Side-chain replacements in a nanobody against a WYL domain-containing protein

The target is a WYL domain-containing protein from Alphaproteobacteria, possibly a single domain of it: MDNSRILEAIALRHCLGARYNKLALVLAPHVLYKRNDSFFIDAITITRDGQEPREPKVGSYNLAGLSDLEVLETTFQEHPLFNRMDPKYRDNTLFMIDAD

The starting binder is a nanobody (VHH) of 119 residues: EVQLVESGGGVVQPGGSLRLSCAASGFTVSDYNMYWYRQAAGIERELIASIFDEEFILYVDSVKGRFTISRDNSENTMYLQMNSLRAEDTGLYYCATRNPRDVLNRKVWGQGTLVTVSS

This is the structural model for those sequences.
């Protein structure tokens, strides 16, 4: 609901705590974009229910499924798996981490 | 062509108010995220607020509660209402958007409007 927390996390490169379905997540959100009539963030999952994933991946999270948003003090750097040039972000990006 | 023109800057006393305007042409403001930045002398531009719609509004901490971003789609114009102004709010204020025709999604900037807060 408070979408400003997502924007703040991306703008300042802070990790974002959230709940998605029943899972507690810590995310490194890289971009907020529109896909059809829905909004998504693409993020690296830092933890899922307190545990680090075995493999880093860029996950896509529908904003409608996120709740309990919290901007955390932990920061992140742009992850090498994130492709800012991906065509899905072209003309659809609301917010993206700065390259410089 | 995409163009942004800021206006409404001026000289104001601390505690005063100003309303900035960003008139847009070449695109529809309701379709894109729009930004306000400011630049004090000797430092880089800093993001201060952004708006896509009522559900996607951002303010940085230094302006929260004092500044209000809005837009009027019928006038194709974005606004920044600045209240309780402080000396540190002095600077050149820019509006920006991401260029819809740029495959690299780069920002387009206005020329800026000067805000001076002094006694």
């Amino acid at each position: 609901m408070d979408n400003s927390r997502i924007l703040e996390a991306i703008a300042l490169r802070h990790c974002l705590g959230a709940r998605y379905n029943k899972l507690a997540l810590v995310l490194a959100p890289h971009v907020l974009y529109k896909r059809n009539d829905s909004f998504f963030i693409d993020a690296i999952t830092i933890t899922r229910d307190g545990q680090e994933p075995r493999e880093p991946k860029v996950g896509s999270y529908n904003l409608a499924g996120l709740s309990d948003l919290e901007v955390l003090e932990t920061t992140f750097q742009e992850h090498p798996l994130f492709n800012r040039m991906d065509p899905k972000y072209r003309d659809n990006t609301l917010f993206m981490i700065d390259a410089d | 062509e995409v163009q942004l023109v800021e206006s409404g800057g001026g000289v104001v006393q601390p505690g005063g108010s100003l309303r900035l305007s960003c008139a847009a042409s070449g695109f529809t403001v309701s379709d894109y995220n729009m930004y306000w930045y400011r630049q004090a002398a000797g430092i880089e531009r800093e993001l201060i607020a952004s708006i896509f719609d009522e559900e996607f509004i951002l303010y940085v901490d230094s302006v929260k509660g004092r500044f209000t971003i809005s837009r009027d789609n019928s006038e194709n114009t974005m606004y920044l209402q600045m209240n309780s102004l402080r000396a540190e709010d002095t600077g050149l204020y820019y509006c920006a958007t991401r260029n819809p025709r740029d495959v690299l999604n780069r920002k387009v900037w206005g020329q800026g409007t000067l805000v001076t807060v002094s006694s």

Residues are numbered sequentially along each chain, not by an antibody scheme. Every structure and binding outcome described here is computed, and none has been measured.

The site on the target combines strand residues, including Leu32, Phe39, Leu94 and Phe95, with helical residues such as Asn3, Leu7, Glu8 and Leu63. Much of this surface is hydrophobic, while nearby loops carry the charged Arg84, Asp91 and Asp98.

In the starting model, the binder's CDR2 loop lays Phe52, Phe56 and Leu58 against the strands and helices. Asn33 and Tyr35 of CDR1 hydrogen-bond to the backbone of target Leu94, and CDR3 reaches target Met85 and Arg90. Each mutant is made from, and compared with, the parent sequence, meaning the best design up to that point.

1. Y35K and F56K exchange two binder aromatics for lysine. Tyr35 bonds to the backbone of target Leu94 and rests on Phe95, while Phe56 lies among target Asn3, Leu32, Phe39, Leu63 and Leu94. Predicted affinity decreases sharply, and the parent sequence stays. The mutant cannot be placed reliably on the target. Burying charges among hydrophobic side chains is probably costly, but the two effects cannot be separated.

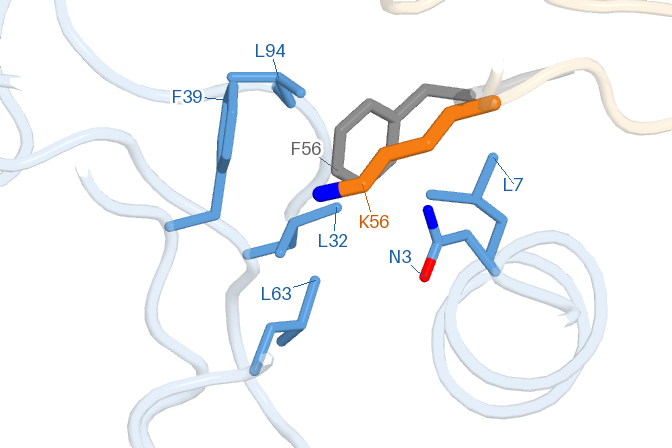
F56K is overlaid on the parent pose near target Leu32, Phe39, Leu63 and Leu94, with the old side chain gray, the new one orange and target residues blue. The close-ups each come from a single predicted structure, whose polar contacts are dashed; the text follows the consensus of the predictions, so the two can differ.

2. N99D puts a negative charge in CDR3, where binder Asn99 has no lasting contact with the target. The mutant is about level by the score and is not kept. Asp99 also stays free of the target. Elsewhere, binder Asn33 meets target Phe95, binder Arg98 forms a salt bridge with target Asp98, and binder Asn105 meets target Met96. Additional modelled contacts evidently need not improve a design.

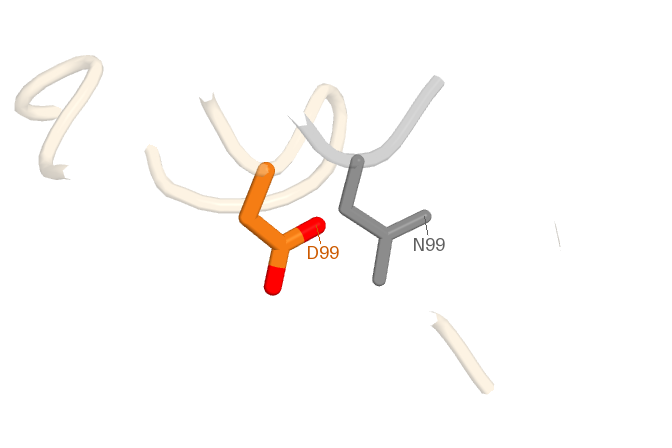
N99D is shown, with no target residue near enough to draw.

3. F56V places a small branched side chain where the binder's ring meets the target patch around Leu32, Phe39 and Leu63. This mutant is predicted to bind more weakly and is set aside. No dependable complex emerges, though valine is plausibly too short to span the patch.

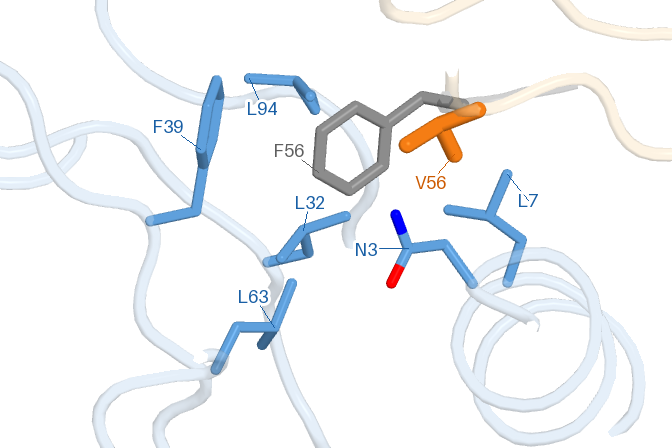
F56V is superimposed on the parent pose beside target Leu32, Phe39, Leu63 and Leu94.

4. F56M offers the same patch a longer, flexible side chain in place of the ring. The result is inferior by the score, so Phe56 remains. The binding geometry is uncertain. Methionine has reach and hydrophobicity, but may lack the flat, rigid surface that suits this spot.

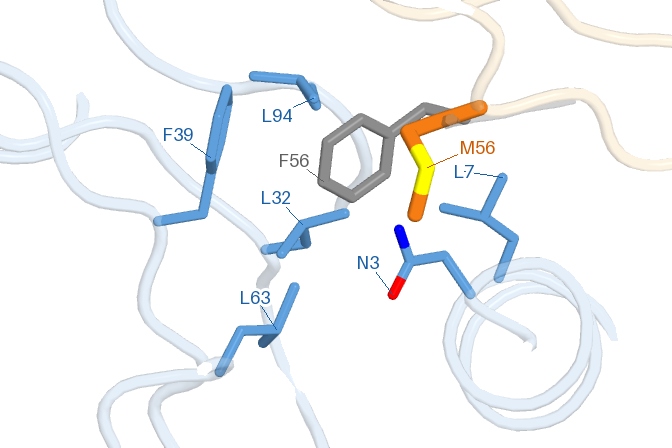
F56M is laid onto the parent pose among target Asn3, Leu32, Phe39 and Leu63.

5. F52L changes another CDR2 aromatic, which lies against target Phe39 and Leu94. A large decrease in predicted affinity follows, and the mutant is dropped. There is no trustworthy model of its contacts. Since leucine is also hydrophobic, shape is a likelier cause than polarity.

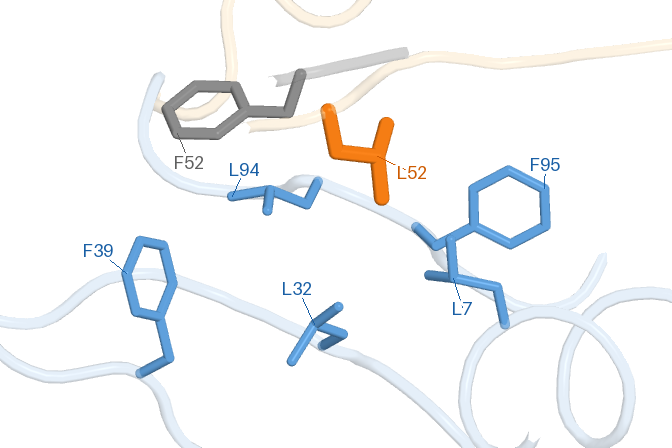
F52L is overlaid on the parent pose with target Leu7, Phe39, Leu94 and Phe95.

6. V29L enlarges a CDR1 residue that makes no consistent contact with the target. Predicted affinity is essentially unchanged, and Val29 is retained. Leu29 does not engage the target either, which probably explains the indifference.

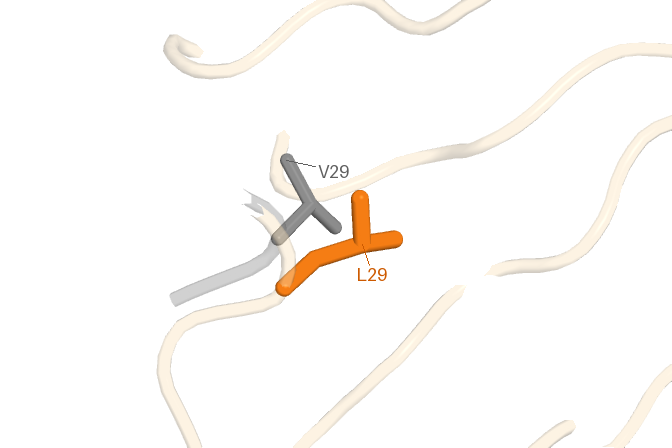
V29L appears without target residues, as none lies close by.

7. F56I and I57S alter neighbors in CDR2. Phe56 covers the target patch around Phe39, whereas Ile57 only grazes target Ser4 and Leu7. The pair is far inferior by the score and is discarded. The prediction settles on no clear arrangement. Loss of the ring may contribute, as in mutants 3 and 4, but the serine could add its own cost.

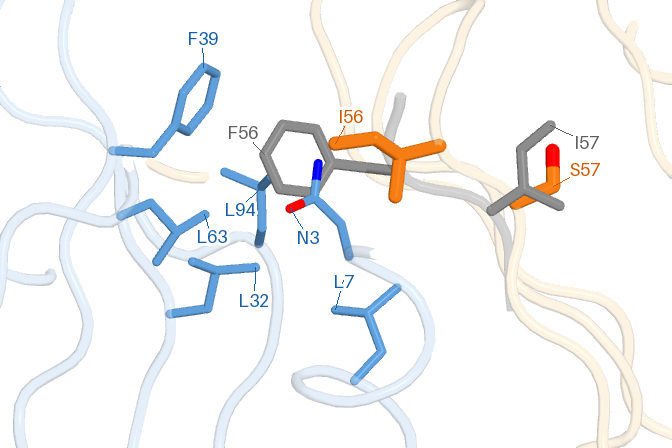
F56I and I57S are placed on the parent pose near target Asn3, Leu7, Phe39 and Leu94.

8. F56L substitutes leucine for the ring that contacts target Leu32, Phe39 and their neighbors. The mutant is predicted to bind much more weakly, leaving the parent sequence in place. Its position on the target is unresolved. With valine, methionine and leucine each falling short, hydrophobicity alone seems insufficient at binder position 56.

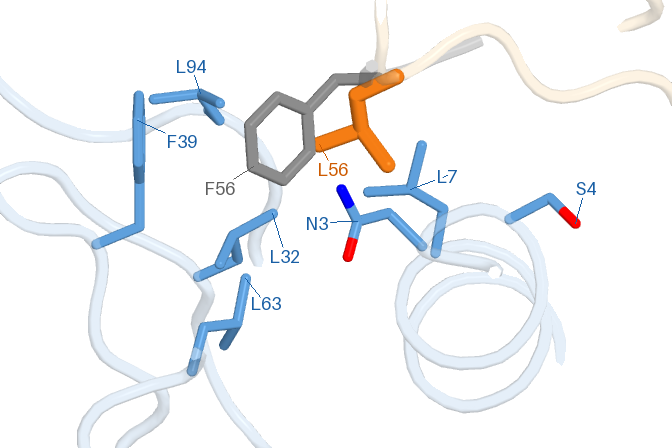
F56L is superimposed on the parent pose with target Leu7, Leu32, Phe39, Leu63 and Leu94.

9. F52A trims the binder side chain touching target Phe39 and Leu94 to a methyl group. Predicted affinity decreases, and the replacement is not kept. No reliable contacts can be read, though lost packing is a reasonable guess. Alanine costs less than leucine did, so the ranking here does not simply follow size.

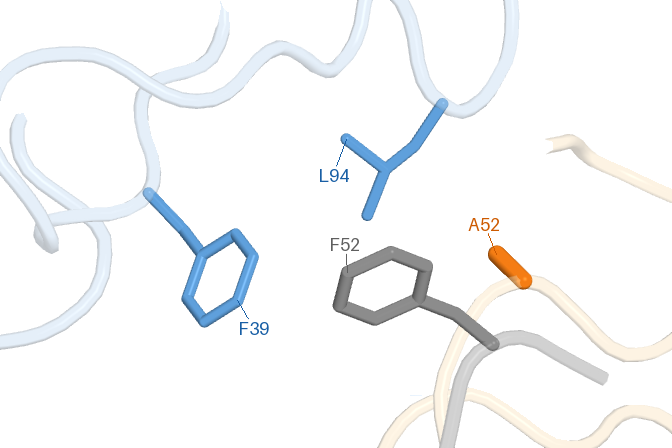
F52A is shown beside target Phe39 and Leu94.

10. F52I and R98S change CDR2 and CDR3 together. Phe52 contacts target Phe39 and Leu94, and Arg98 just brushes target Met96. This mutant is far superior by the score and becomes the parent sequence. The binder shifts, with Ile52 settling against target Leu7, Leu94 and Phe95, while Ser98 makes no persistent contact. Binder Phe56 gains target Leu7, binder Arg101 forms a salt bridge with target Asp91, and the backbone of binder Val103 hydrogen-bonds to target Arg84. In exchange, target Leu94 loses its packing with binder Asn33 and its bond to Tyr35, and binder Leu47 leaves target Phe95. Isoleucine, branched close to the backbone, may fit where leucine did not, or removing the bulky arginine may let CDR3 rearrange. Neither replacement can be credited alone.

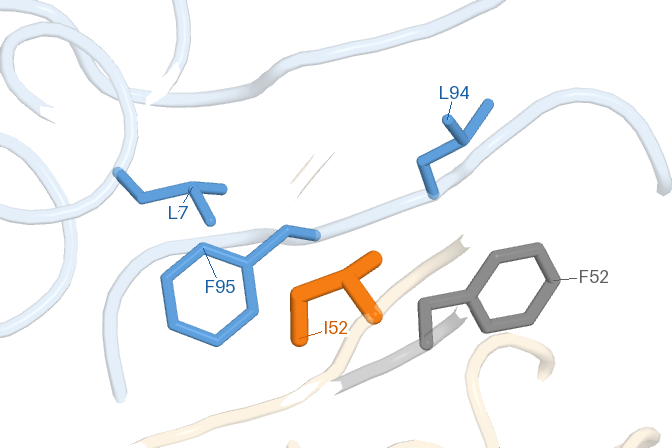
F52I is shown with target Leu7, Leu94 and Phe95, the earlier binder laid onto the new pose.

11. K107H replaces a CDR3 lysine that forms a salt bridge with target Asp98 in the new parent sequence. Predicted affinity decreases greatly, so Lys107 stays. His107 makes only marginal contact with Asp98. Histidine is shorter and mostly uncharged at neutral pH, which points to the lost ion pair as the cause.

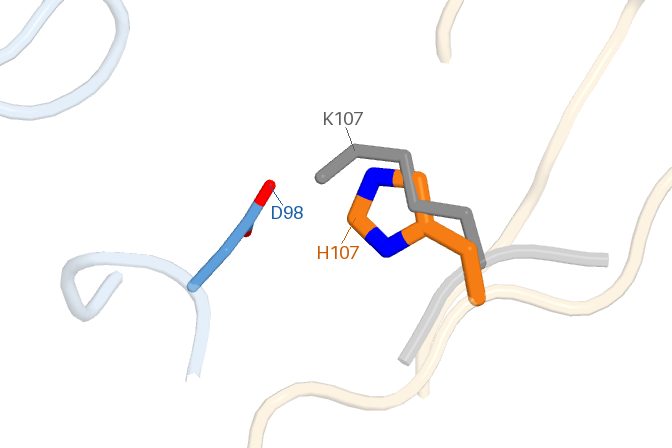
K107H is shown next to target Asp98.

12. Y59E introduces an acid in CDR2, where Tyr59 lightly touches target Ser4. The mutant is predicted to bind more tightly, and Glu59 is carried forward. It has no stable contact with the target, so the contacts do not explain the gain.

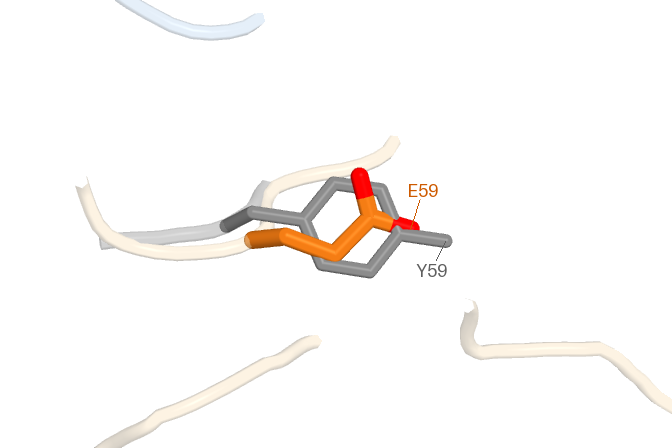
Y59E is shown, with no target residue within drawing distance.

13. F56T and R101N put small polar residues in two binder loops. Phe56 occupies the hydrophobic patch, and Arg101 pairs with target Asp91. By the score this mutant is inferior, and neither replacement is kept. Thr56 touches target Asn3 and Leu7 but no longer packs against Leu32, Phe39, Leu63 or Leu94. Asn101 scarcely reaches Asp91, and binder Glu55 loses its backbone hydrogen bond to target Asn3. Lost packing and lost polar contacts could both contribute.

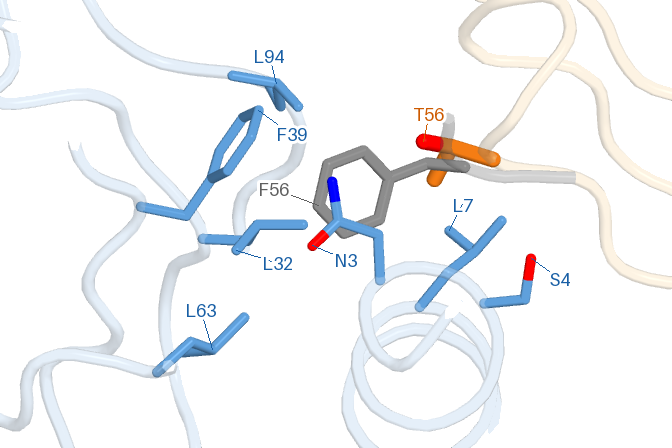
F56T is shown among target Asn3, Leu7, Leu32, Phe39, Leu63 and Leu94.

14. D53T removes a charge from a CDR2 position in glancing contact with target Leu94. Predicted affinity increases, making this mutant the parent sequence. Thr53 touches Leu94 just as lightly, so no new contact accounts for the result. A neutral side chain may be easier to accommodate beside a hydrophobic surface than a carboxylate, which prefers water.

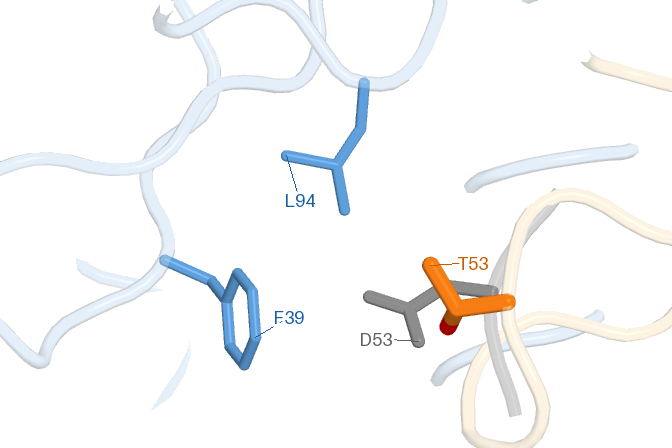
D53T is shown near target Phe39 and Leu94.

15. N33V makes a CDR1 position nonpolar, where Asn33 hydrogen-bonds to the backbone of target Leu94. The mutant is predicted to bind about as tightly as the parent sequence, which is retained. Val33 gives up the bond and rests on target Phe95, while binder framework residue Leu47 meets target Leu12. The added packing may roughly repay the lost bond.

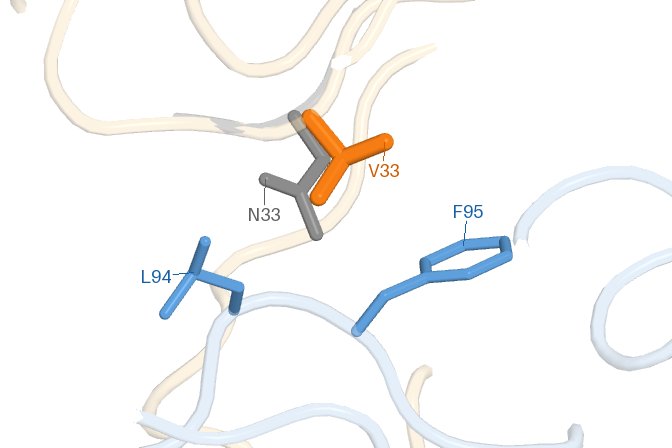
N33V is shown with target Leu94 and Phe95.

16. L58F and L104Y turn two binder leucines into aromatics. Leu58 in CDR2 lies on target Leu7 and Glu8, and Leu104 in CDR3 contacts target Ala99, their backbones sharing a hydrogen bond. Predicted affinity decreases, and both leucines stay. The new residues preserve those contacts, Tyr104 adds target Arg84 and Met85, and binder Val103 also packs against Arg84. The contacts therefore do not explain the decline, although either ring might fit with some strain.

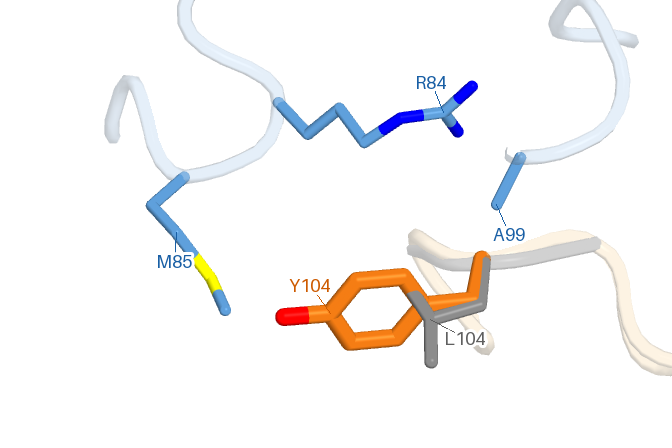
L104Y is shown beside target Arg84, Met85 and Ala99.

17. L58V shortens the binder side chain lying on target Leu7 and Glu8. The mutant is far inferior by the score and is not adopted. Val58 still touches both and adds target Ser4, while binder Leu47 reaches target Leu12. No lost partner accounts for so large a drop. Perhaps leucine fills the space against the helix more snugly.

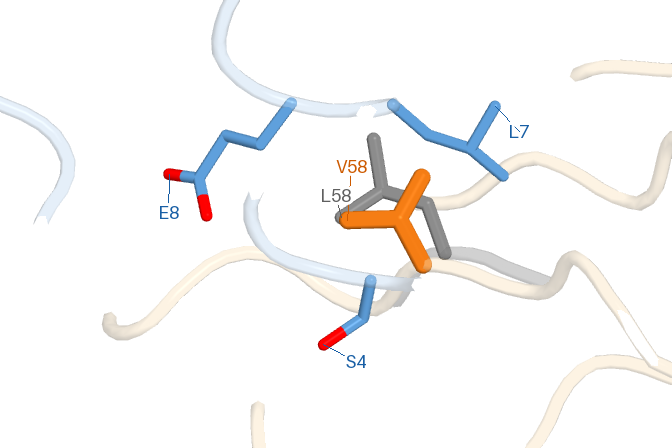
L58V is shown with target Ser4, Leu7 and Glu8.

18. N105K puts a positive charge in CDR3, where Asn105 hydrogen-bonds to target Asp98 and to the backbone of target Met96. Binding is predicted to be much weaker, and the parent sequence stands. Lys105 leans on Met96 but makes neither bond, and binder Leu104 loses both its backbone bond and its packing with target Ala99. The short amide probably holds this stretch of CDR3 in register, which a long lysine seems unable to do even with an acid nearby.

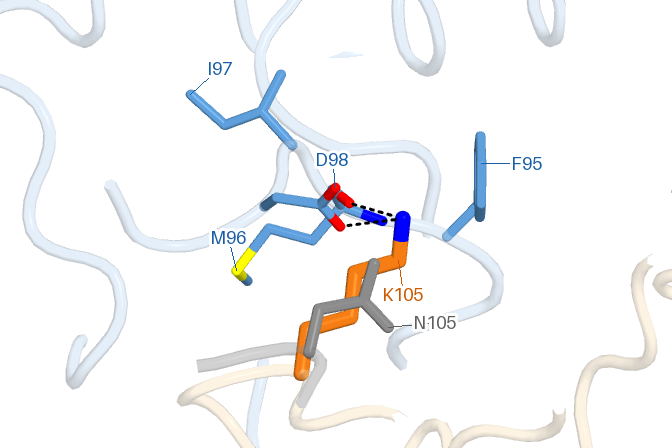
N105K is shown alongside target Phe95, Met96, Ile97 and Asp98.

The best design of the series is mutant 14, which carries F52I, D53T, Y59E and R98S. It is predicted to bind far more tightly than the starting binder, and its interface is modelled with confidence.

Its sequence is: EVQLVESGGGVVQPGGSLRLSCAASGFTVSDYNMYWYRQAAGIERELIASIITEEFILEVDSVKGRFTISRDNSENTMYLQMNSLRAEDTGLYYCATSNPRDVLNRKVWGQGTLVTVSS

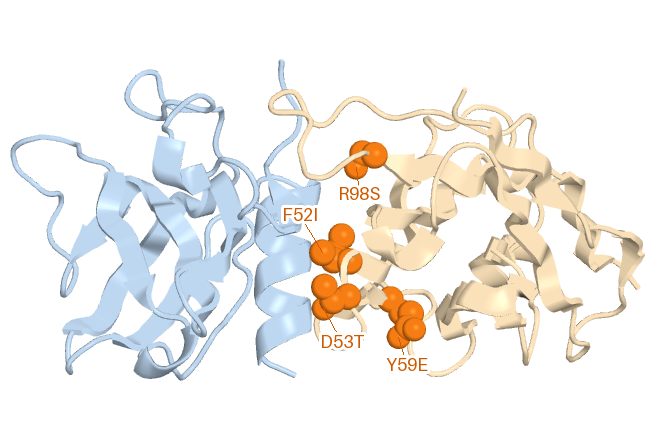
The whole final complex is shown with the target pale blue, the binder pale orange and the side chains that differ from the start as orange spheres.

For this target, the predictions favor a hydrophobic CDR2 of particular shape. Binder position 56 prefers phenylalanine, spread across target Leu32, Phe39, Leu63 and Leu94, and position 58 prefers leucine against target Leu7 and Glu8. Isoleucine at 52 meets target Leu7, Leu94 and Phe95, although its benefit is seen only together with Ser98. At the margins, Thr53 and Glu59 are favored for reasons the contacts leave open.

In CDR3, the predictions favor precise polar partners: Asn105 for the target's Met96 backbone and Asp98, and Lys107 for a salt bridge to the same aspartate. Binder Arg101 pairs with target Asp91, though its contribution is not isolated, and the backbones of binder Val103 and Leu104 bond to target Arg84 and Ala99, respectively. In CDR1, Tyr35 rests on target Phe95, and position 33 accepts asparagine or valine.

The predictions argue against aliphatic substitutes for binder Phe56, leucine or alanine at 52, valine at 58, and replacements that break the bonds to target Asp98. They also disfavor lysines placed together at binder positions 35 and 56, and aromatics placed together at 58 and 104. On this surface, the fit of a side chain appears to matter more than how many residues it touches.